Side-chain replacements in a minibinder against a RelE/StbE family toxin

The starting design is a 75-residue helical minibinder that rests mainly its first and fourth helices on the target, a type II toxin-antitoxin mRNA interferase toxin of the RelE/StbE family from Candidatus Shapirobacteria.

Target sequence, possibly one domain of the protein: MFTLNPSPKFVRQLAKLTKKNNLLKDCISVVLKTMRNDPFFESLKTRKVLITDRSYWSSRVSGDLRIIWNFNQNQIKIINLYNIGGHTGQNKVYK

Starting binder: DEEEKLKEAKDEIFAFLLFMFYVDEKLQDKVSKKDIKAIKTVEEAEKKYEEVRDMYFEIQEKEQEEEEEEEEEEQ

Structure prediction before any mutation:
Amino acid sequence: MFTLNPSPKFVRQLAKLTKKNNLLKDCISVVLKTMRNDPFFESLKTRKVLITDRSYWSSRVSGDLRIIWNFNQNQIKIINLYNIGGHTGQNKVYK
Amino acid sequence: DEEEKLKEAKDEIFAFLLFMFYVDEKLQDKVSKKDIKAIKTVEEAEKKYEEVRDMYFEIQEKEQEEEEEEEEEEQ
């Protein structure tokens, strides 16, 4: 099981996205718990992405919402969560 | 300026609480929201944030260690 290490940006975006969307709250809780067990689980559709010259993993939450993450370089069982958001129109997670 | 900085510092704590509760609902009773609302200085808020963050990681690491021990015993 992995420990999730969220950045300040991740937690701010999470709070913003879920403020008035209870269905999204359930989806996010399930996805975060799934990532703790296996971040490559099939339902997450995890794939590599390149953002501004850096490689990240991208996992699906719902619709066009993604979580951008990598493994922690210093500790094997830690996942660094960098961002959460969509990519339609203004693509905050990929740009 | 200082009032706005205090609000932002408290908002960071609440955002982290929200994340923490999505990961593990059992944590919702371990942090007093009233205590956070009563914080009056940015220094207190920053200290509280680190306390909550440290508690979260400590609990998560203990759960990880316990799970690994159980798997070894079952093999």

On binder helix 1, Phe19 sits among target Leu4, Pro6, Phe10, Val11, Leu14, Leu32 and Leu81, with Tyr22 nearby between target helices. Binder helix 4 follows the target's N-terminal strand. All structures and outcomes here are a model's forecasts, not measurements, and real binding may differ. Each candidate alters the binder and is compared with the baseline, the best design so far.

1. What does p.Phe16Asp + p.Phe19Tyr + p.Gln64His do? Prediction: it is strongly deleterious. The model can no longer place the binder reliably. Phe16 touched target Pro6, Phe19 filled the hydrophobic pocket, and Gln64 reached target Met1 and Lys77. A charge and a hydroxyl may suit the nonpolar surface poorly, but no replacement is tested alone.

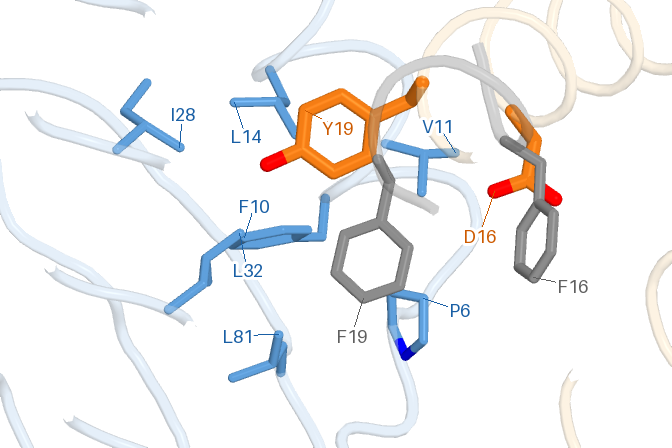
Binder p.Phe19Tyr + p.Phe16Asp laid onto the earlier pose near target Pro6, Phe10 and Leu14, with old side chains gray, new ones orange and target residues blue. These views use one predicted model apiece and draw its polar contacts as dashes; only those that persist from model to model count as bonds in the text.

2. How does p.Glu12Val + p.Arg53Lys + p.Tyr56Arg fare? Prediction: the combination is highly deleterious. Valine still touches target Arg12 but cannot keep glutamate's salt bridge, and Arg56 lacks tyrosine's hydrogen bond to the target Leu4 backbone. Position 53 only grazes target Asn5 either way. Both polar losses could contribute, as could lost packing along helix 1.

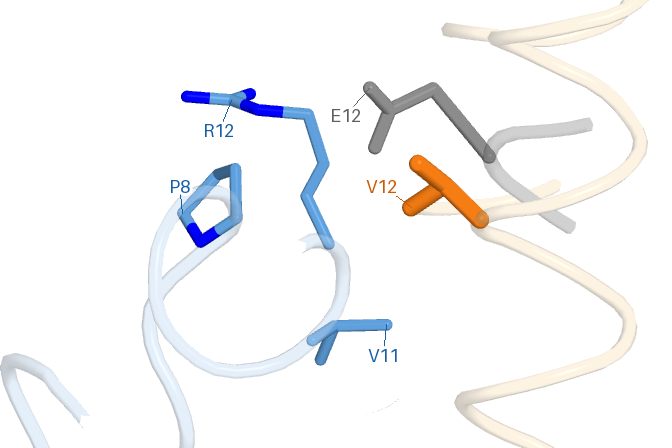
Binder p.Glu12Val beside target Pro8, Val11 and Arg12.

3. What about p.Glu12Asp + p.Ile13Val? Prediction: this pair is beneficial and becomes the baseline. The shorter acid keeps its packing and salt bridge with target Arg12, while position 13 stays off the interface. Binder Val23 gains contact with target Arg36, though these contacts hardly explain the improvement.

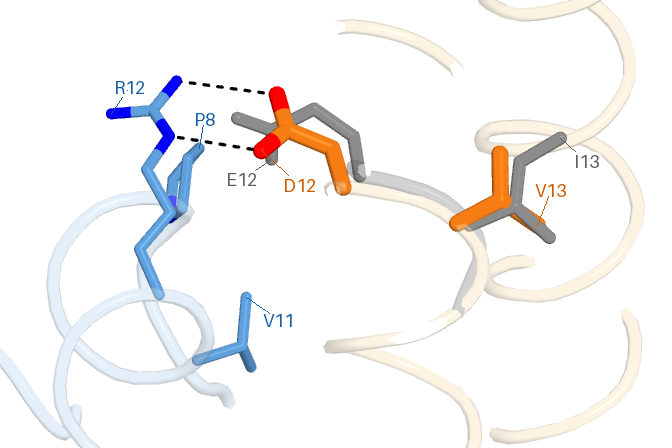
Binder p.Glu12Asp + p.Ile13Val near target Val11 and Arg12.

4. What follows from p.Phe16Leu alone? Prediction: the effect is neutral, so the baseline stands. Leucine gives up the ring's packing on target Pro6 and merely brushes target Val11, suggesting that this ring contributes little.

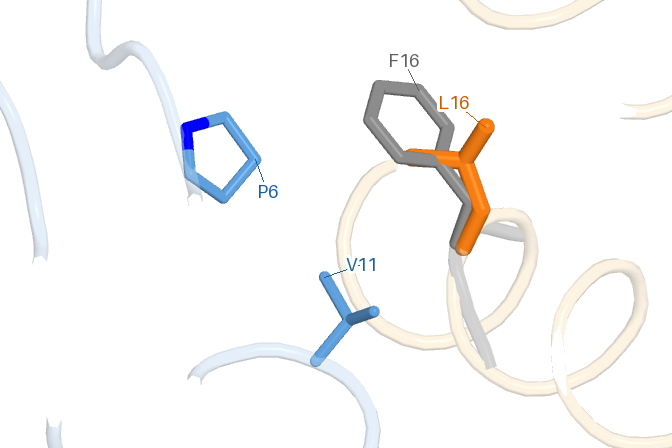
Binder p.Phe16Leu beside target Pro6 and Val11.

5. And p.Tyr22Leu? Prediction: it is beneficial and is carried forward. Leucine loses tyrosine's hydrogen bond to target Thr18 but retains packing on target Leu14, Lys25 and Ser29, and the backbone hydrogen bond with Ser29. Binder Leu18 now also reaches target Leu14 and Lys25. The smaller side chain may let helix 1 settle more snugly.

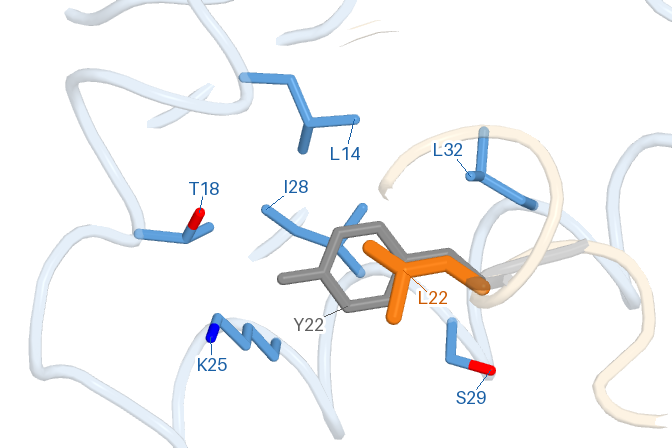
Binder p.Tyr22Leu among target Leu14, Thr18, Lys25 and Ser29.

6. Where does p.Ala15Arg + p.Leu18Ala + p.Phe19Trp lead? Prediction: the result is deleterious. Position 15, formerly against target Val11, now puts a positive charge near target Arg12. Ala18 loses leucine's contacts, while Trp19 keeps most of the pocket but misses target Val11. Repulsion and lost packing are both plausible causes.

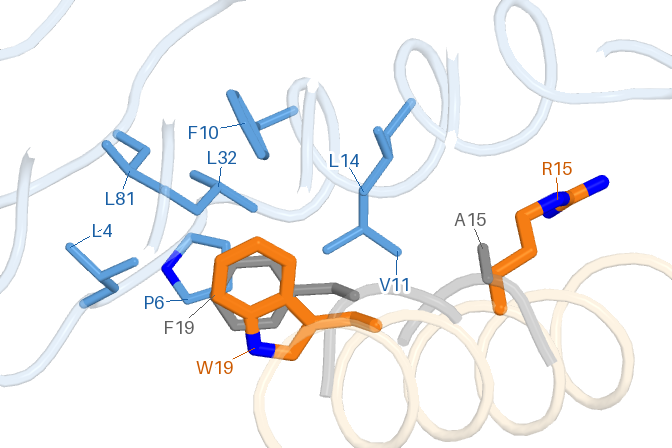
Binder p.Phe19Trp + p.Ala15Arg near target Phe10, Val11 and Leu14.

7. What happens with p.Phe19Asn + p.Arg53Leu + p.Phe57Gln? Prediction: it is severely deleterious. No dependable pose emerges. Polar amides replace the rings that filled the pocket and covered target Thr3 and Asn5, while Arg53 had only grazed the target. Asparagine seems ill suited to a hydrophobic hollow, though its share is unknown.

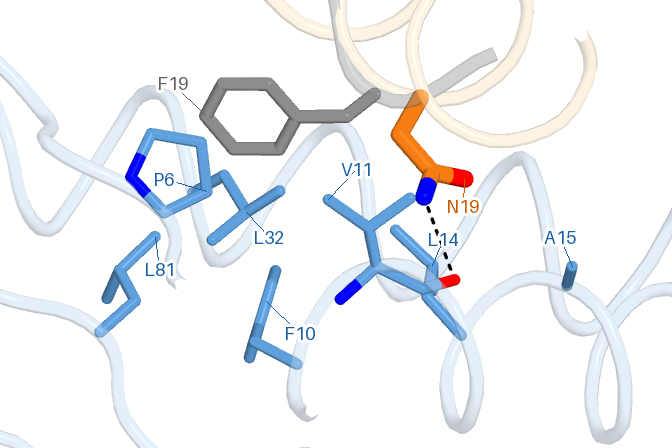
Binder p.Phe19Asn with target Pro6, Phe10, Leu14 and Leu32.

8. How does p.Phe19Leu + p.Phe57Trp + p.Glu68Ala compare? Prediction: this candidate is strongly deleterious. Leu19 reaches only target Pro6 and Leu14, leaving much of the pocket untouched. Trp57 adds target Ile78 to its neighbours, but Ala68 forfeits the salt bridge to target Lys77. Hydrophobicity without enough bulk may be insufficient at position 19.

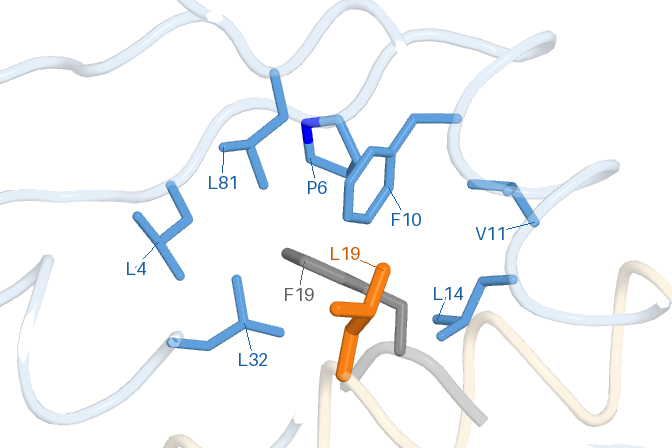
Binder p.Phe19Leu among target Pro6, Phe10, Leu14 and Leu81.

9. What comes of p.Phe57Met + p.Gln60Met? Prediction: together they are beneficial, giving a new baseline. Met57 still covers target Thr3 and Asn5, and Met60 packs against target Arg36 where glutamine made a hydrogen bond. Binder Arg53 now hydrogen-bonds to target Asn5, while binder Glu61 and Gln64 engage target Thr3. Flexible methionines may seat helix 4 better along the strand.

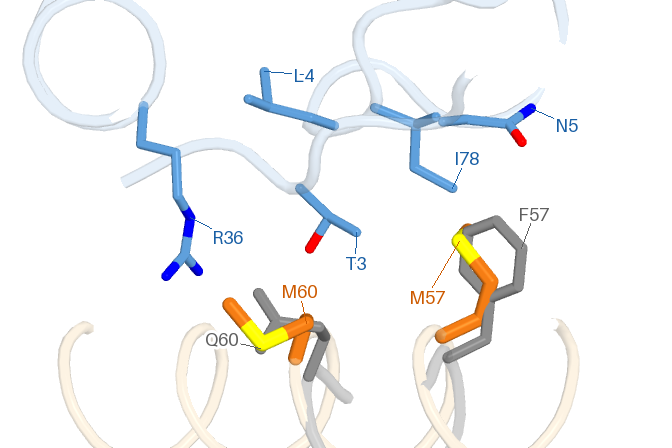
Binder p.Phe57Met + p.Gln60Met with target Thr3, Asn5 and Arg36.

10. What is the effect of p.Phe16Leu + p.Leu18Val + p.Tyr56His? Prediction: the set is neutral and is not kept. Leu16 skims target Pro6 and Val11, Val18 retains only target Leu14, and His56 loses tyrosine's hold on target Leu4. Binder Phe19 and Met60 pick up that residue, perhaps compensating.

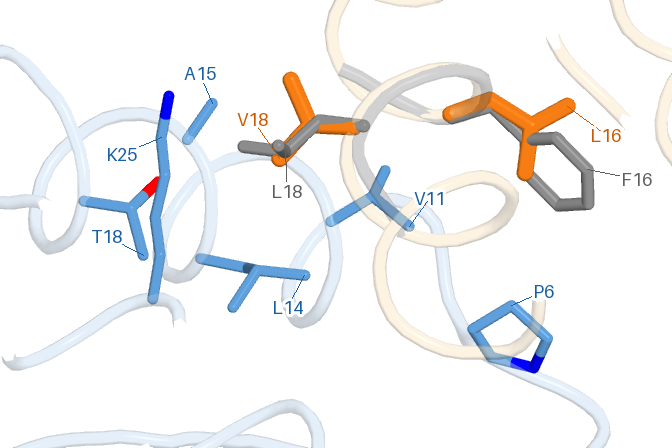
Binder p.Leu18Val + p.Phe16Leu near target Pro6, Val11, Leu14 and Lys25.

11. How about p.Leu18Val + p.Phe19Met + p.Leu22Phe? Prediction: the outcome is highly deleterious. Val18 scarcely meets the target, Met19 loses target Val11 and Leu81 while gaining Leu4, and Phe22 extends to target Thr18 and Leu32. Since Val18 was tolerated in candidate 10, suspicion falls on removing the ring at 19, restoring one at 22, or both.

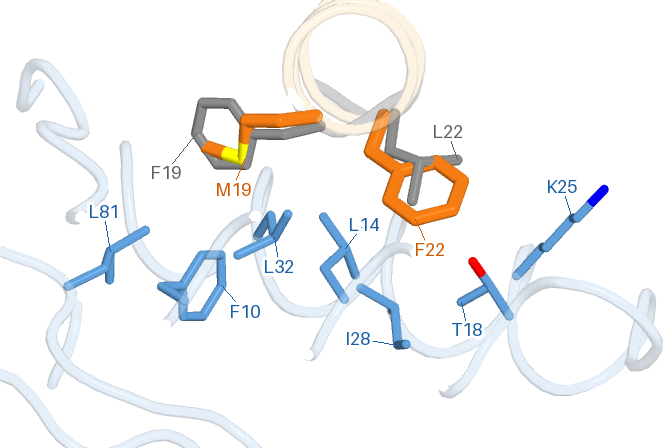
Binder p.Phe19Met + p.Leu22Phe with target Phe10, Leu14, Thr18 and Leu32.

12. What does p.Glu61Leu bring? Prediction: it is neutral, and Glu61 stays. Leucine keeps target Thr3 and adds nonpolar contact with target Ile78. However, binder Glu63 loses its salt bridge to target Arg36 and binder Gln64 leaves target Lys77, so gains and losses may cancel.

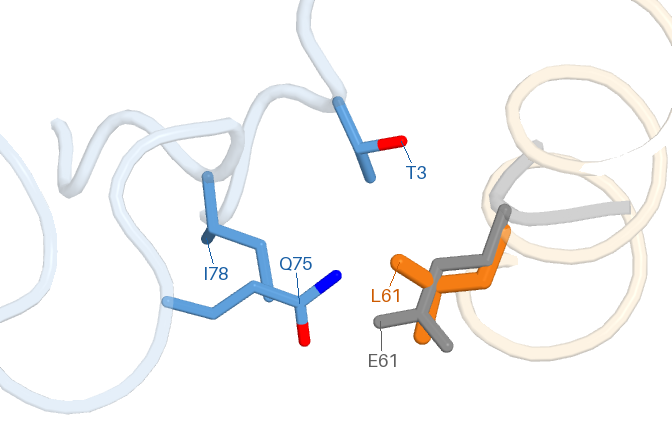
Binder p.Glu61Leu beside target Thr3, Gln75 and Ile78.

13. How does p.Lys37Arg + p.Arg53His + p.Glu68Asp turn out? Prediction: the trio is beneficial and forms the next baseline. Position 37, on helix 3, stays clear of the target, and His53 preserves the hydrogen bond to target Asn5. Asp68 keeps the salt bridge to target Lys77 and adds a hydrogen bond to the target Met1 backbone, while binder Met57 gains target Ile78. These additions may explain the gain, but no replacement is isolated.

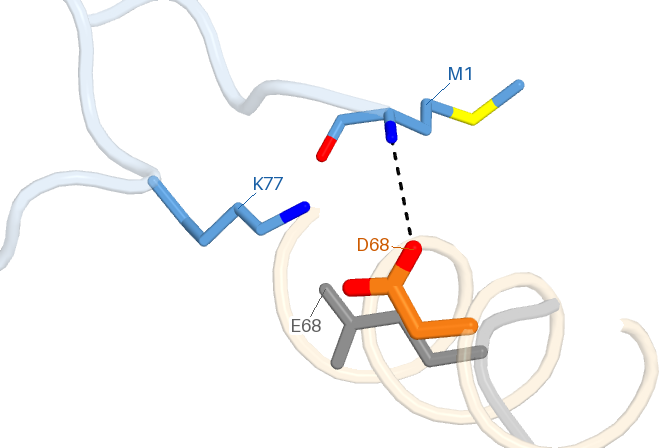
Binder p.Glu68Asp with target Met1 and Lys77.

14. What does p.Glu74Asn change? Prediction: its effect is neutral, and it is set aside. Neither side chain makes lasting target contact from the end of helix 4, so removing this charge probably matters little.

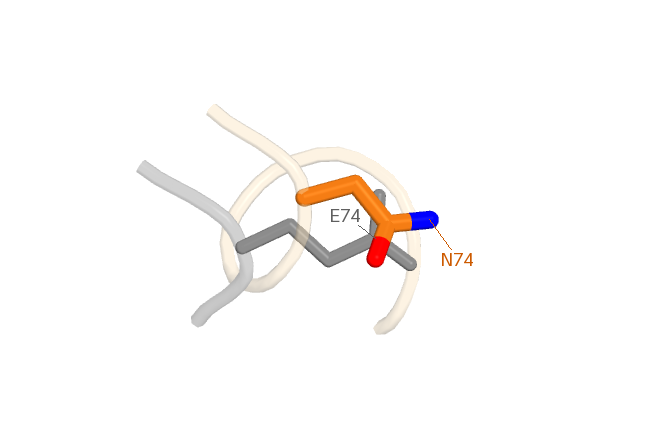
Binder p.Glu74Asn, with no target residue near enough to draw.

15. And p.Leu17Met? Prediction: neutral, leaving the baseline unchanged. Although it lies on helix 1, position 17 has no persistent target partner before or after this exchange of similar nonpolar side chains.

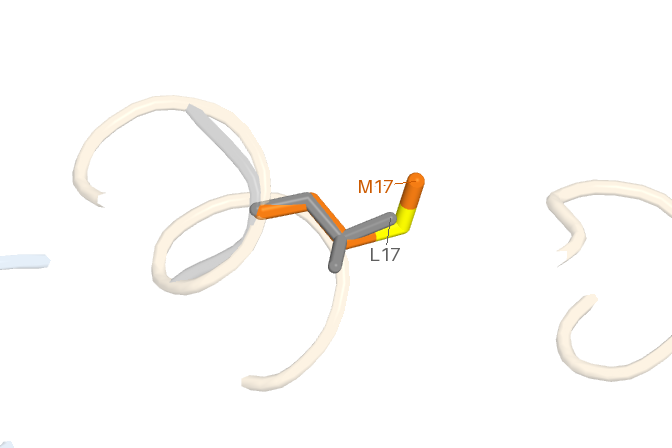
Binder p.Leu17Met, with no target residue within drawing range.

16. What results from p.Tyr49Gln + p.Asp68Ala? Prediction: the pair is deleterious. Gln49 loses the packing that tyrosine makes on target Pro8 in the baseline, and Ala68 abandons target Met1 and Lys77. Binder Tyr56 also stops packing on target Leu4. Helix 4 probably loosens at both ends of its contact surface.

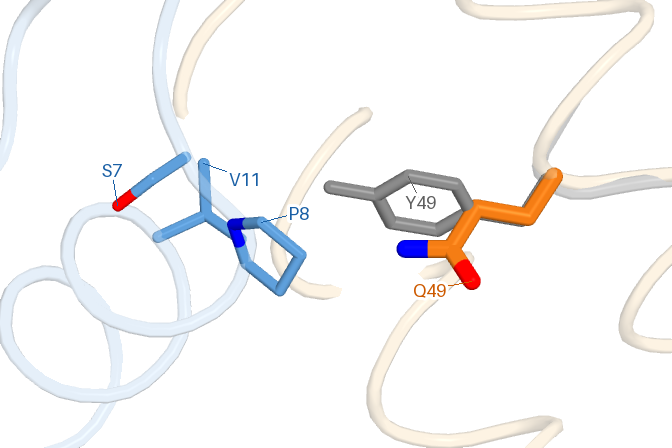
Binder p.Tyr49Gln near target Ser7, Pro8 and Val11.

17. How does p.Phe16Leu + p.Tyr49Trp fare? Prediction: it is neutral and is not adopted. Leu16 again only brushes the target, while Trp49 keeps target Pro8 and adds target Ser7. Either aromatic ring seems able to cover the proline.

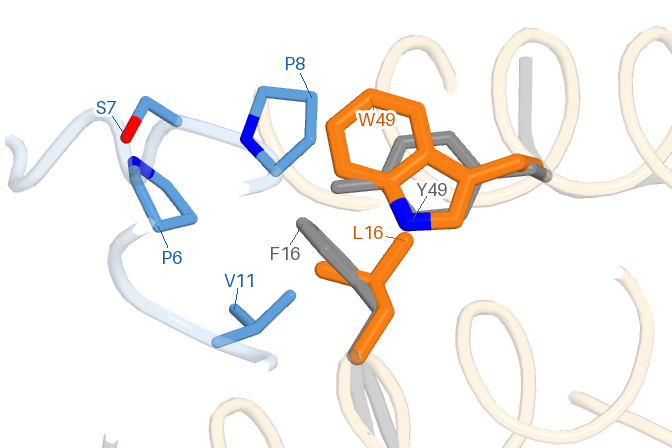
Binder p.Tyr49Trp + p.Phe16Leu with target Pro6, Ser7, Pro8 and Val11.

The best design is candidate 13, predicted to be far better than the start, with a confidently modelled interface. It carries p.Glu12Asp + p.Ile13Val + p.Tyr22Leu + p.Lys37Arg + p.Arg53His + p.Phe57Met + p.Gln60Met + p.Glu68Asp.

Final binder: DEEEKLKEAKDDVFAFLLFMFLVDEKLQDKVSKKDIRAIKTVEEAEKKYEEVHDMYMEIMEKEQEEEDEEEEEEQ

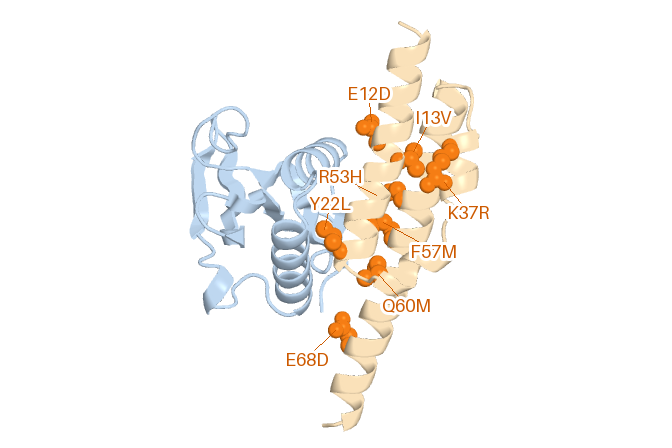
The final complex, with the target pale blue, the binder pale orange and side chains that differ from the start as orange spheres.

What does this target want? The predictions favor phenylalanine at binder position 19, filling the pocket around target Phe10, Leu14, Leu32 and Leu81. Every candidate replacing it does worse, although each has other replacements too. Beside it, they favor leucine over tyrosine at 22, a nonpolar side chain at 18, and small Ala15.

Along the target strand, they favor methionines at binder 57 and 60, a hydrogen-bonding residue at 53, and an aromatic ring at 49 over target Pro8. Acids at binder 12 and 68 pair with target Arg12 and Lys77, with aspartate at both in the best design. Binder positions 16, 17, 61 and 74 tolerate the replacements tried. The predictions argue against polar or smaller residues in the central pocket, positive charge near target Arg12, and removing either acid.